# Nanobody substitutions at a helix and strand surface of a halobacterial DUF3006 protein

The target, a DUF3006 domain-containing protein from Halobacteria, presents a chemically mixed surface. Leucine and alanine side chains lie among charged residues on a helical face, beside strands rich in acidic groups. A binder must cover the nonpolar patches while accommodating charges of both signs. All structures and binding effects described here are computed, not measured, and may be mistaken.

Target sequence: MDGTYTGVIDRIEDGGIAVILLEENEQVIEQVDVPADRLPEPAQTDGGVLSVTFEEGEITSIEYRPDATRDRRESAQAKLDRLSEKLSDREE

Starting nanobody: QVQLQESGGGLVQPGGSLRLSCIASGRNFSVVVAGWFRQVPGKERTFVSGIIWSSGSTYYVNSVKGRFTISRDRAKNTVYLQMNSLKPEDTAVYYCAAEISGSPDTYWGQGTQVTVSS

A model of the two together, with the target as the first chain:
Amino acid sequence: MDGTYTGVIDRIEDGGIAVILLEENEQVIEQVDVPADRLPEPAQTDGGVLSVTFEEGEITSIEYRPDATRDRRESAQAKLDRLSEKLSDREE
Amino acid sequence: QVQLQESGGGLVQPGGSLRLSCIASGRNFSVVVAGWFRQVPGKERTFVSGIIWSSGSTYYVNSVKGRFTISRDRAKNTVYLQMNSLKPEDTAVYYCAAEISGSPDTYWGQGTQVTVSS
């Protein structure tokens, strides 16, 4: 695995392991488990968006993306708002 | 592709409690929001409670606030609805719903019946 991928922090487990879901084209392609102390300090929050760079299958860089994190949170709120408001007459 | 399966419905007396579960399964998905809806025969499905997956922020309709608690277990891709102080007007089929990253679709379970009756 080589290149830079979008990662989303799914959770940080007891014992200090961050579970990161790697995405390509907005689809999850891989899960990686990383010690939480490898994360940038601003990224130590659930739902944080990262850039994860691999070289020869090894993670060489993890960068926090504050704008992408904000955008993802706003998108999630919008999905909830639509779901909660208008399902009584909606079809698929 | 994601499939949702509810469980935990049943018959309970007024004032009783039930805990609904909904497991999301599939390949290559990330839940963004999940929620519970309910439907009485002859009426449309209505929102009961929702949760934003990453933050854990919860939302409830007024009629269930203080009685129902939504939660999730991210490791199991499972959302729960703890229903306390149940009333006859809570009788309905309860549906789990979720939206995932990268899809505009809402995914639904098959429903689980909750009946509150003496």

Numbering is sequential along each chain and follows no antibody scheme. The starting nanobody meets the helical face with residues from all three complementarity-determining regions (CDRs) and the framework, and reaches the strands through its Asn28, Arg74 and Ala75. Each variant is built on, and compared with, the running best, which is initially this starting design.

## The CDRs along the helix and strand edge

E99S+T106I alters CDR3, where Glu99 packs against the target's Lys79 and forms a salt bridge with it, and Thr106 grazes the target's Leu83. It seems that this pair, placed in the running best, is unfavorable to predicted binding. Ser99 holds Lys79 by a hydrogen bond, Ile106 packs against Leu83, and framework Phe47 reaches the target's Leu87. The added nonpolar contact may not repay the lost charge pair, although the two effects cannot be separated.

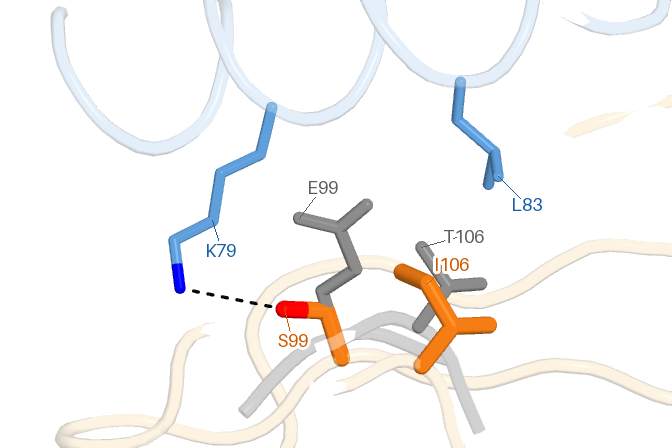
E99S+T106I near target Lys79 and Leu83, with old side chains in gray, new ones in orange and target residues in blue. Each close-up shows one of several predicted models, with close polar atoms joined by dashes; the text follows the consensus of the predictions, so the two can differ.

In F29Y+S101A, the residues replaced are Phe29 of CDR1, which only brushes the target's Val28, and Ser101 of CDR3, which hydrogen-bonds to the target's Arg72. This variant is predicted to show much weaker binding than the running best. No reliable pose emerges, so its contacts are unknown. Alanine cannot make the side-chain hydrogen bond, and the tyrosine hydroxyl might disturb CDR1, but either explanation is conjecture.

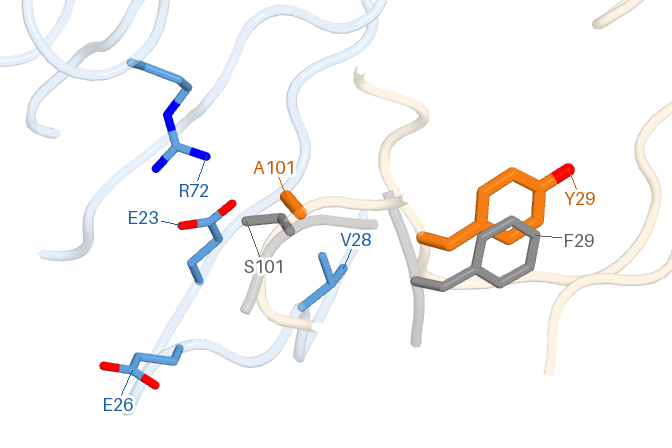
F29Y+S101A with target Glu23, Glu26, Val28 and Arg72.

N28K+I52Y replaces Asn28 of CDR1, which rests on the target's Val28, and Ile52 of CDR2, which packs against the target's Gln77 and Leu80. Relative to the running best, the pair is predicted to strongly disfavor complex formation. The placement of the binder becomes uncertain. A tyrosine ring may be too large for the space against the helix, though the lysine could equally be responsible.

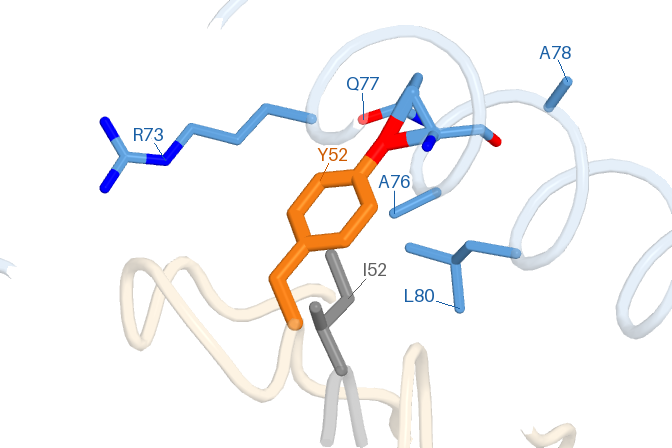
I52Y with target Arg73, Ala76, Gln77, Ala78 and Leu80.

T106L changes only the CDR3 threonine that lies at the margin of the target's Leu83. Modeling suggests that the binder loses much of its affinity upon this substitution, and it yields no dependable complex. So slight an original contact does not explain so large an effect. One possibility is that the β-branched threonine supports the conformation at the base of CDR3.

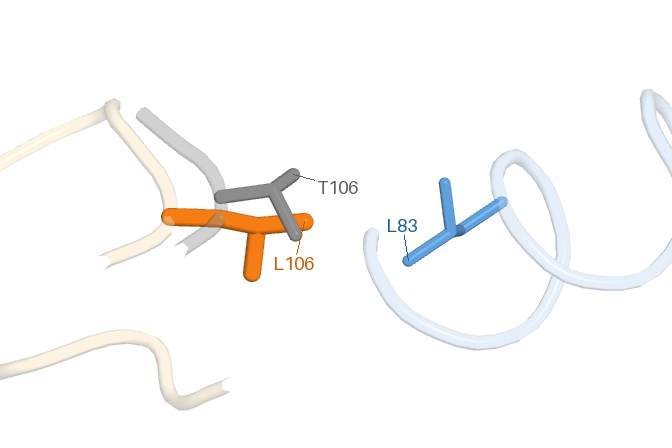
T106L beside target Leu83.

S54T adds a methyl group to a CDR2 serine that lightly contacts the target's Asp46 and Gly47. Following this substitution, the complex shows essentially unchanged predicted binding. Thr54 packs against Gly47, but this small peripheral contact apparently adds little, and the serine stays.

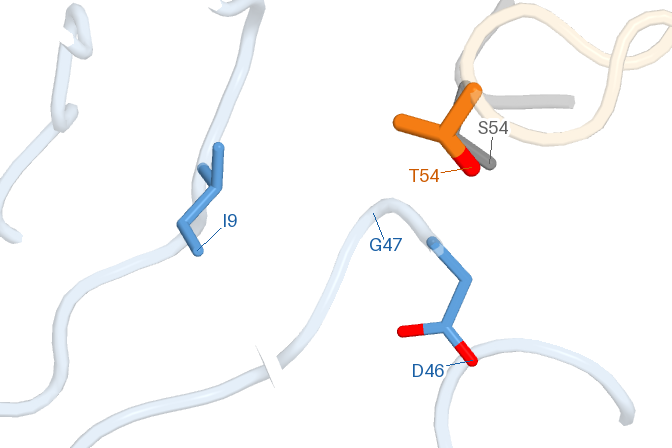
S54T with target Ile9, Asp46 and Gly47.

V33M lengthens a CDR1 side chain that sits against the target's Lys79, Leu80 and Leu83. In the running best, methionine seems unfavorable to modeled binding. Met33 retains the leucines but loses Lys79. The binder's Ile52 and Tyr59 gain packing on the helix, while Val32 leaves the target's Ala76, Arg74 loses its salt bridge to Asp46, and the Ser103 backbone releases Lys79. Such scattered changes suggest that the longer side chain shifts the whole binder.

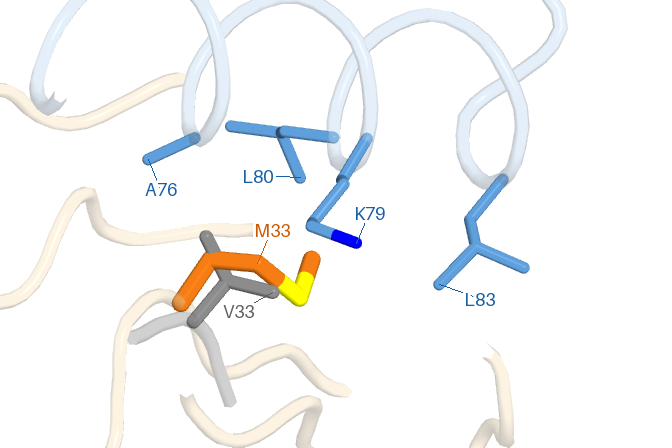
V33M with target Ala76, Lys79, Leu80 and Leu83.

N28G+E99R removes the binder side chain resting on the target's Val28 and reverses the charge paired with the target's Lys79. The variant is expected to bind far more weakly than the running best, and it cannot be positioned with confidence. Glycine could loosen CDR1 and arginine could repel Lys79, but this pair alone does not distinguish the two.

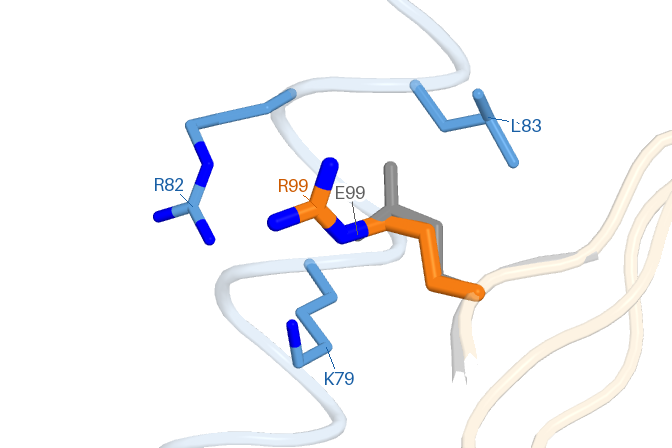
E99R near target Lys79, Arg82 and Leu83, with the variant laid onto the earlier design's pose.

## CDR2 and the polar flank of the helix

S55I+Y59R replaces the binder's Ser55, which has no persistent target contact, and Tyr59, which hydrogen-bonds to the target's Gln77 and packs against Leu80. Relative to the running best, the pair seems to favor complex formation in the model, and this variant becomes the running best. Arg59 forms a salt bridge with the target's Asp81 and a hydrogen bond with Ser84, whereas Ile55 only skims Asp46 and Arg73. The binder's Ile52 also gains Ala76 and its Ser101 bonds to the backbone of Glu26, while the Ser103 bond to Lys79 disappears. Arginine's reach to an exposed carboxylate is a plausible source of the gain, but neither substitution is tested alone.

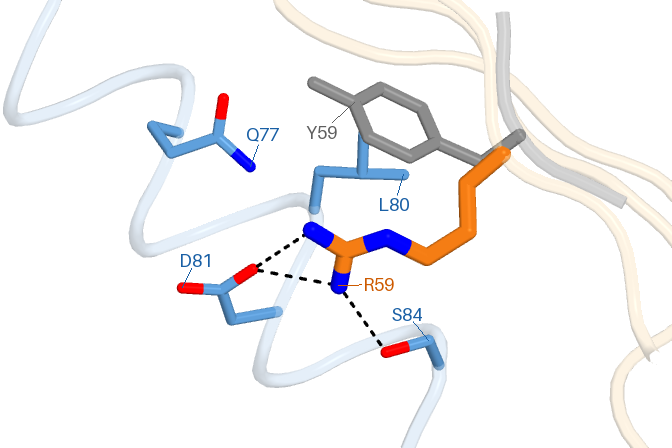
Y59R with target Gln77, Leu80, Asp81 and Ser84.

## Around Glu23, Arg72 and the adjoining helix

S30I+S101K changes Ser30 of CDR1, in marginal contact with the target's Leu21 and Val28, and Ser101 of CDR3, now hydrogen-bonded to the target's Arg72 and the Glu26 backbone. Modeling suggests that the binder loses affinity with this pair. Ile30 packs against Glu23 and Val28, and Lys101 lies against Arg72, bringing like charges together. The binder's Thr46 reaches Leu87, while its Gly102 loses a backbone hydrogen bond with Glu26. Uncompensated repulsion, or a nonpolar group against Glu23, could account for the loss.

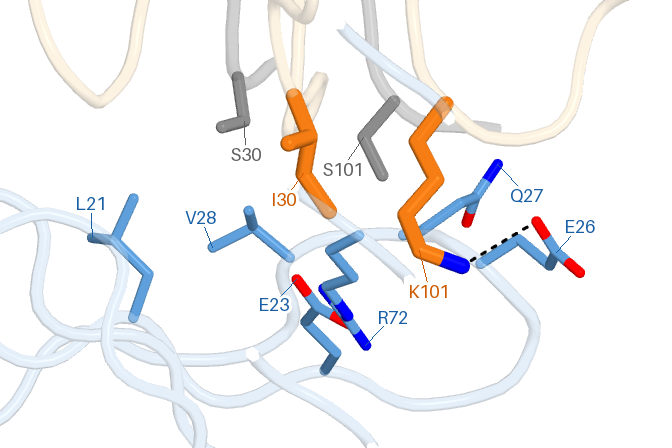
S30I+S101K with target Leu21, Glu23, Glu26, Gln27, Val28 and Arg72.

S101Q replaces the same CDR3 serine, with its hydrogen bonds to Arg72 and Glu26, by a longer neutral side chain. Following this substitution, the complex shows improved predicted binding, and Gln101 is carried forward. The glutamine packs against Arg72, although the serine's hydrogen bonds and the backbone bond between Gly102 and Glu26 are gone. Covering Arg72 without adding positive charge may be worth more than those bonds, but the contacts explain the gain only in part.

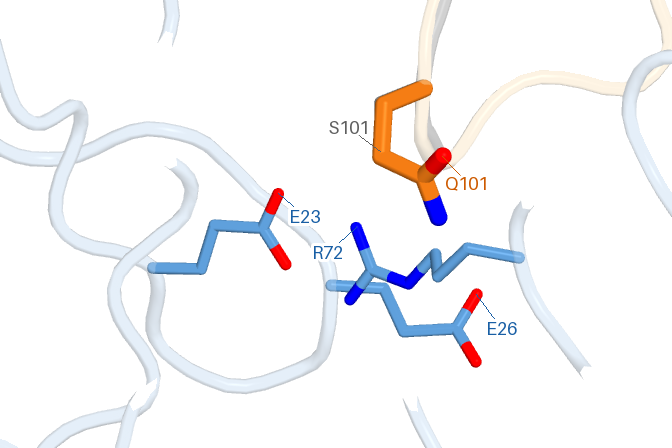
S101Q with target Glu23, Glu26 and Arg72.

I52T+Q101R alters the binder's Ile52, now against the target's Ala76, Gln77 and Leu80, and the glutamine lying on Arg72. It seems that the pair is inconsequential for predicted binding, and it is not adopted. Thr52 keeps Ala76 and Leu80, and the binder's Ser57 picks up a hydrogen bond to Gln77. Arg101 packs close to the like-charged Arg72 but also forms a salt bridge with Glu23, which may offset the repulsion. The binder's Arg59 and Arg74 lose hydrogen bonds to Ser84 and the Asp10 backbone, respectively.

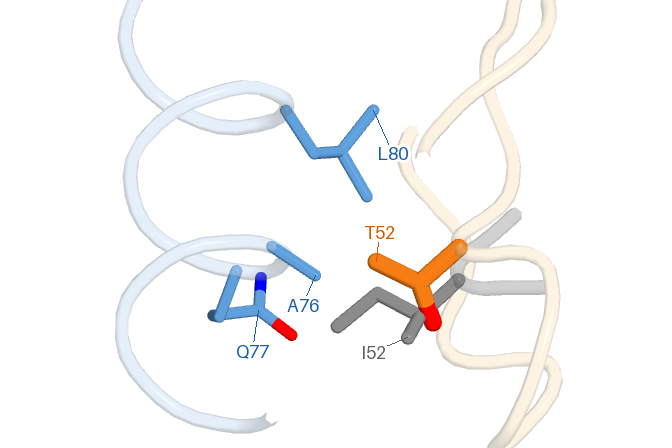
I52T with target Ala76, Gln77 and Leu80.

E99R, now on its own, replaces the CDR3 glutamate that forms a salt bridge with the target's Lys79. This variant is expected to bind on par with the running best, so Glu99 remains. Arg99 packs against Lys79, while the binder's Val32 loses contact with that lysine. The salt bridge thus appears dispensable here. This casts suspicion on the glycine in N28G+E99R, although the background has since changed.

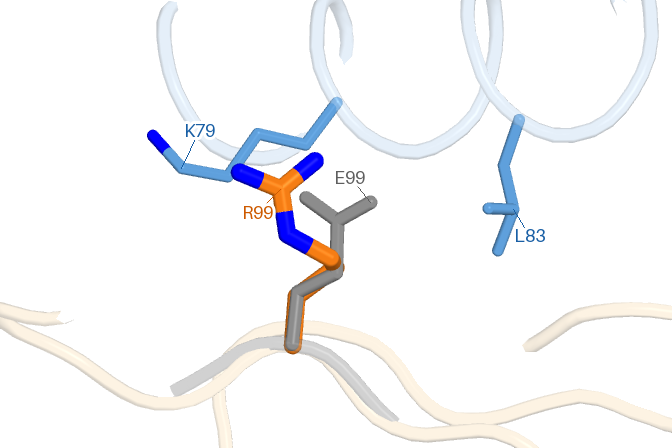
E99R with target Lys79 and Leu83.

I55D+G102H replaces Ile55 of CDR2, at the fringe of the target's Asp46 and Arg73, and Gly102 of CDR3, whose backbone hydrogen-bonds to the target's Gln27. Relative to the running best, the pair is predicted to disfavor complex formation. Asp55 makes no lasting contact, and His102 trades the Gln27 bond for a hydrogen bond to Glu23 and packing on Glu23 and Glu26. The binder's Asn28 also bonds to the Ile29 backbone, and Glu99 and Ser103 add contacts with Lys79. These gains do not explain the result, which may reflect strain on replacing glycine or an acid placed near Asp46.

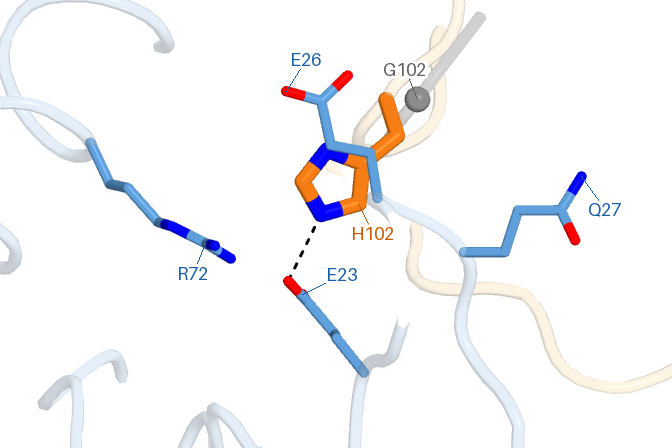
G102H with target Glu23, Glu26, Gln27 and Arg72.

S30T adds a methyl branch to the CDR1 serine that brushes the target's Leu21 and Val28. Modeling suggests that the binder loses affinity upon this change. Thr30 makes only glancing contact with Leu21, Glu23 and Val28. The binder's Glu99 gains packing on Lys79, but its Asn28 no longer packs against Ile29. Since isoleucine at this position also belongs to a lower-ranked variant, β-branching may fit this part of CDR1 poorly.

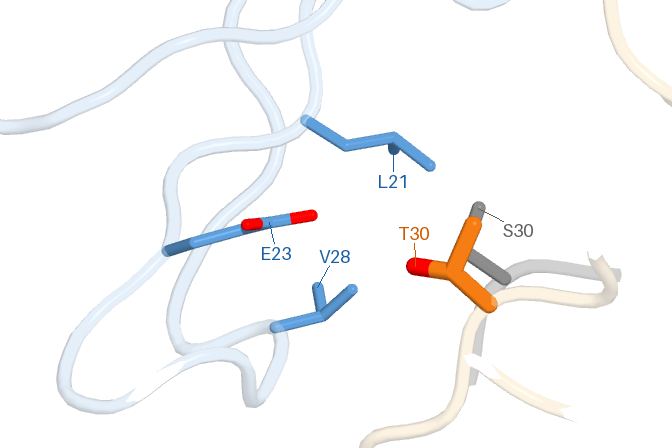
S30T with target Leu21, Glu23 and Val28.

G102E places an acidic side chain on the CDR3 glycine whose backbone bonds to the target's Gln27. Following this substitution, the complex shows impaired predicted binding. Glu102 packs against Gln27 and hydrogen-bonds to the Val28 backbone, but the original backbone bond is lost, as it is with histidine. The loop may need glycine's flexibility, and the target's nearby glutamates could further penalize a negative charge.

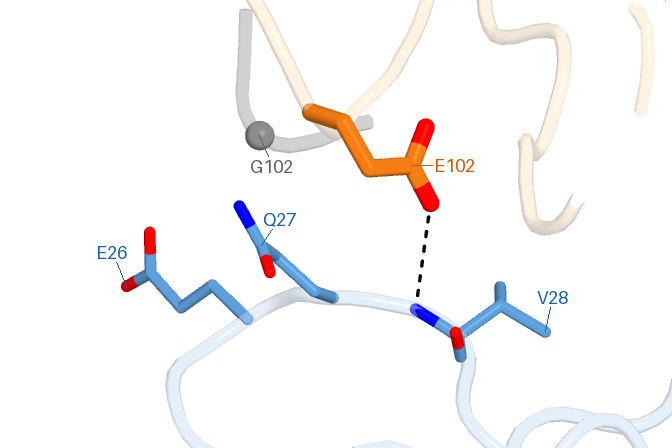
G102E with target Glu26, Gln27 and Val28.

I52T, taken alone, shortens the CDR2 side chain packed against the target's Ala76, Gln77 and Leu80. Placed in the running best, it seems to make little difference to computed binding, and Ile52 is retained. Thr52 again holds Ala76 and Leu80 while the binder's Ser57 bonds to Gln77, which probably compensates for the lost packing. The binder's Arg74 gains packing on Asp46, and its Val33 loses Lys79. By comparison, Q101R in the earlier pair appears roughly neutral too.

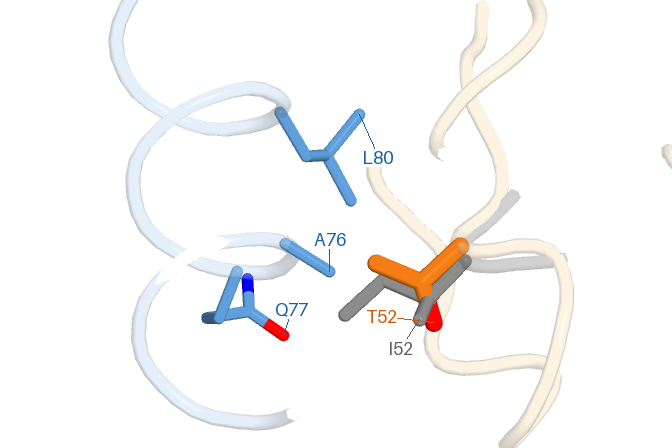
I52T alone with target Ala76, Gln77 and Leu80.

S30R introduces a long, basic side chain at the CDR1 serine that only just reaches the target's Leu21 and Val28. This variant is predicted to bind more strongly than the running best and takes its place. Arg30 packs against the target's Val8 and Leu21 and forms a salt bridge with Glu23, while the binder's Asn28 gains a hydrogen bond to the Ile29 backbone. Unbranched near its backbone, arginine apparently reaches both the nonpolar patch and the carboxylate, outweighing its proximity to Arg72.

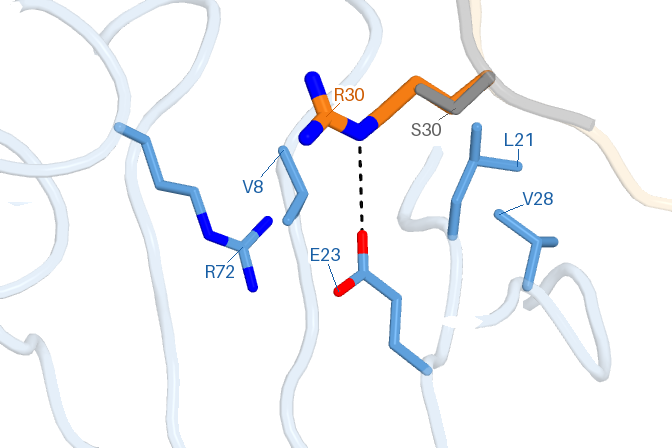
S30R with target Val8, Leu21, Glu23, Val28 and Arg72.

## The interface as a whole

The best design overall carries S30R+S55I+Y59R+S101Q. It has a confidently modeled interface and is predicted to bind far better than the starting nanobody.

Final nanobody: QVQLQESGGGLVQPGGSLRLSCIASGRNFRVVVAGWFRQVPGKERTFVSGIIWSIGSTRYVNSVKGRFTISRDRAKNTVYLQMNSLKPEDTAVYYCAAEIQGSPDTYWGQGTQVTVSS

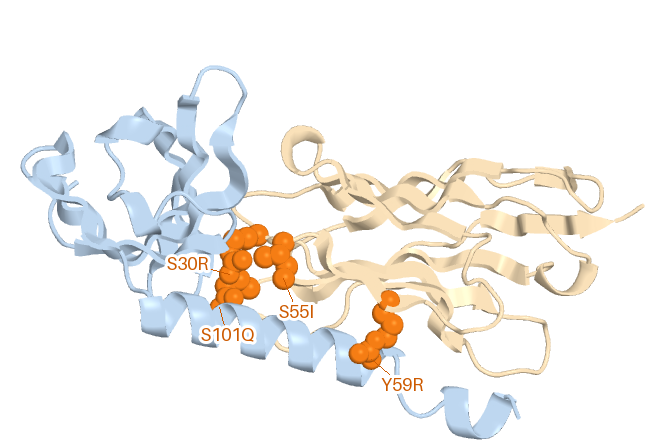
The whole final complex, with the target in pale blue, the binder in pale orange and side chains that differ from the start as orange spheres.

The predictions favor compact nonpolar residues against the helix, surrounded by long charged side chains that reach opposite charges. The binder's Val32, Val33 and Ile52, with framework Phe37 and Phe47, cover the target's Ala76, Lys79, Leu80 and Leu83. Position 52 tolerates threonine, whereas methionine at 33 is disfavored and tyrosine at 52 is suspect.

Around this core, the models favor arginine at binder position 30, facing Val8, Leu21 and Glu23. They also favor Arg59, facing Asp81 and Ser84, together with Ile55, which finally rests on Arg73. Framework Arg74 and Glu44 pair with the target's Asp46 and Arg90, though neither is varied, and the Glu99 salt bridge to Lys79 appears replaceable. Glutamine is preferred to serine at position 101, even though it is not among the final design's clear contacts.

The predictions also favor keeping the binder's Gly102 and Thr106 and, less certainly, Asn28 and Phe29, which are changed only in pairs. They argue against β-branched residues at position 30 and, tentatively, against a positive charge beside the target's Arg72 unless it also reaches Glu23.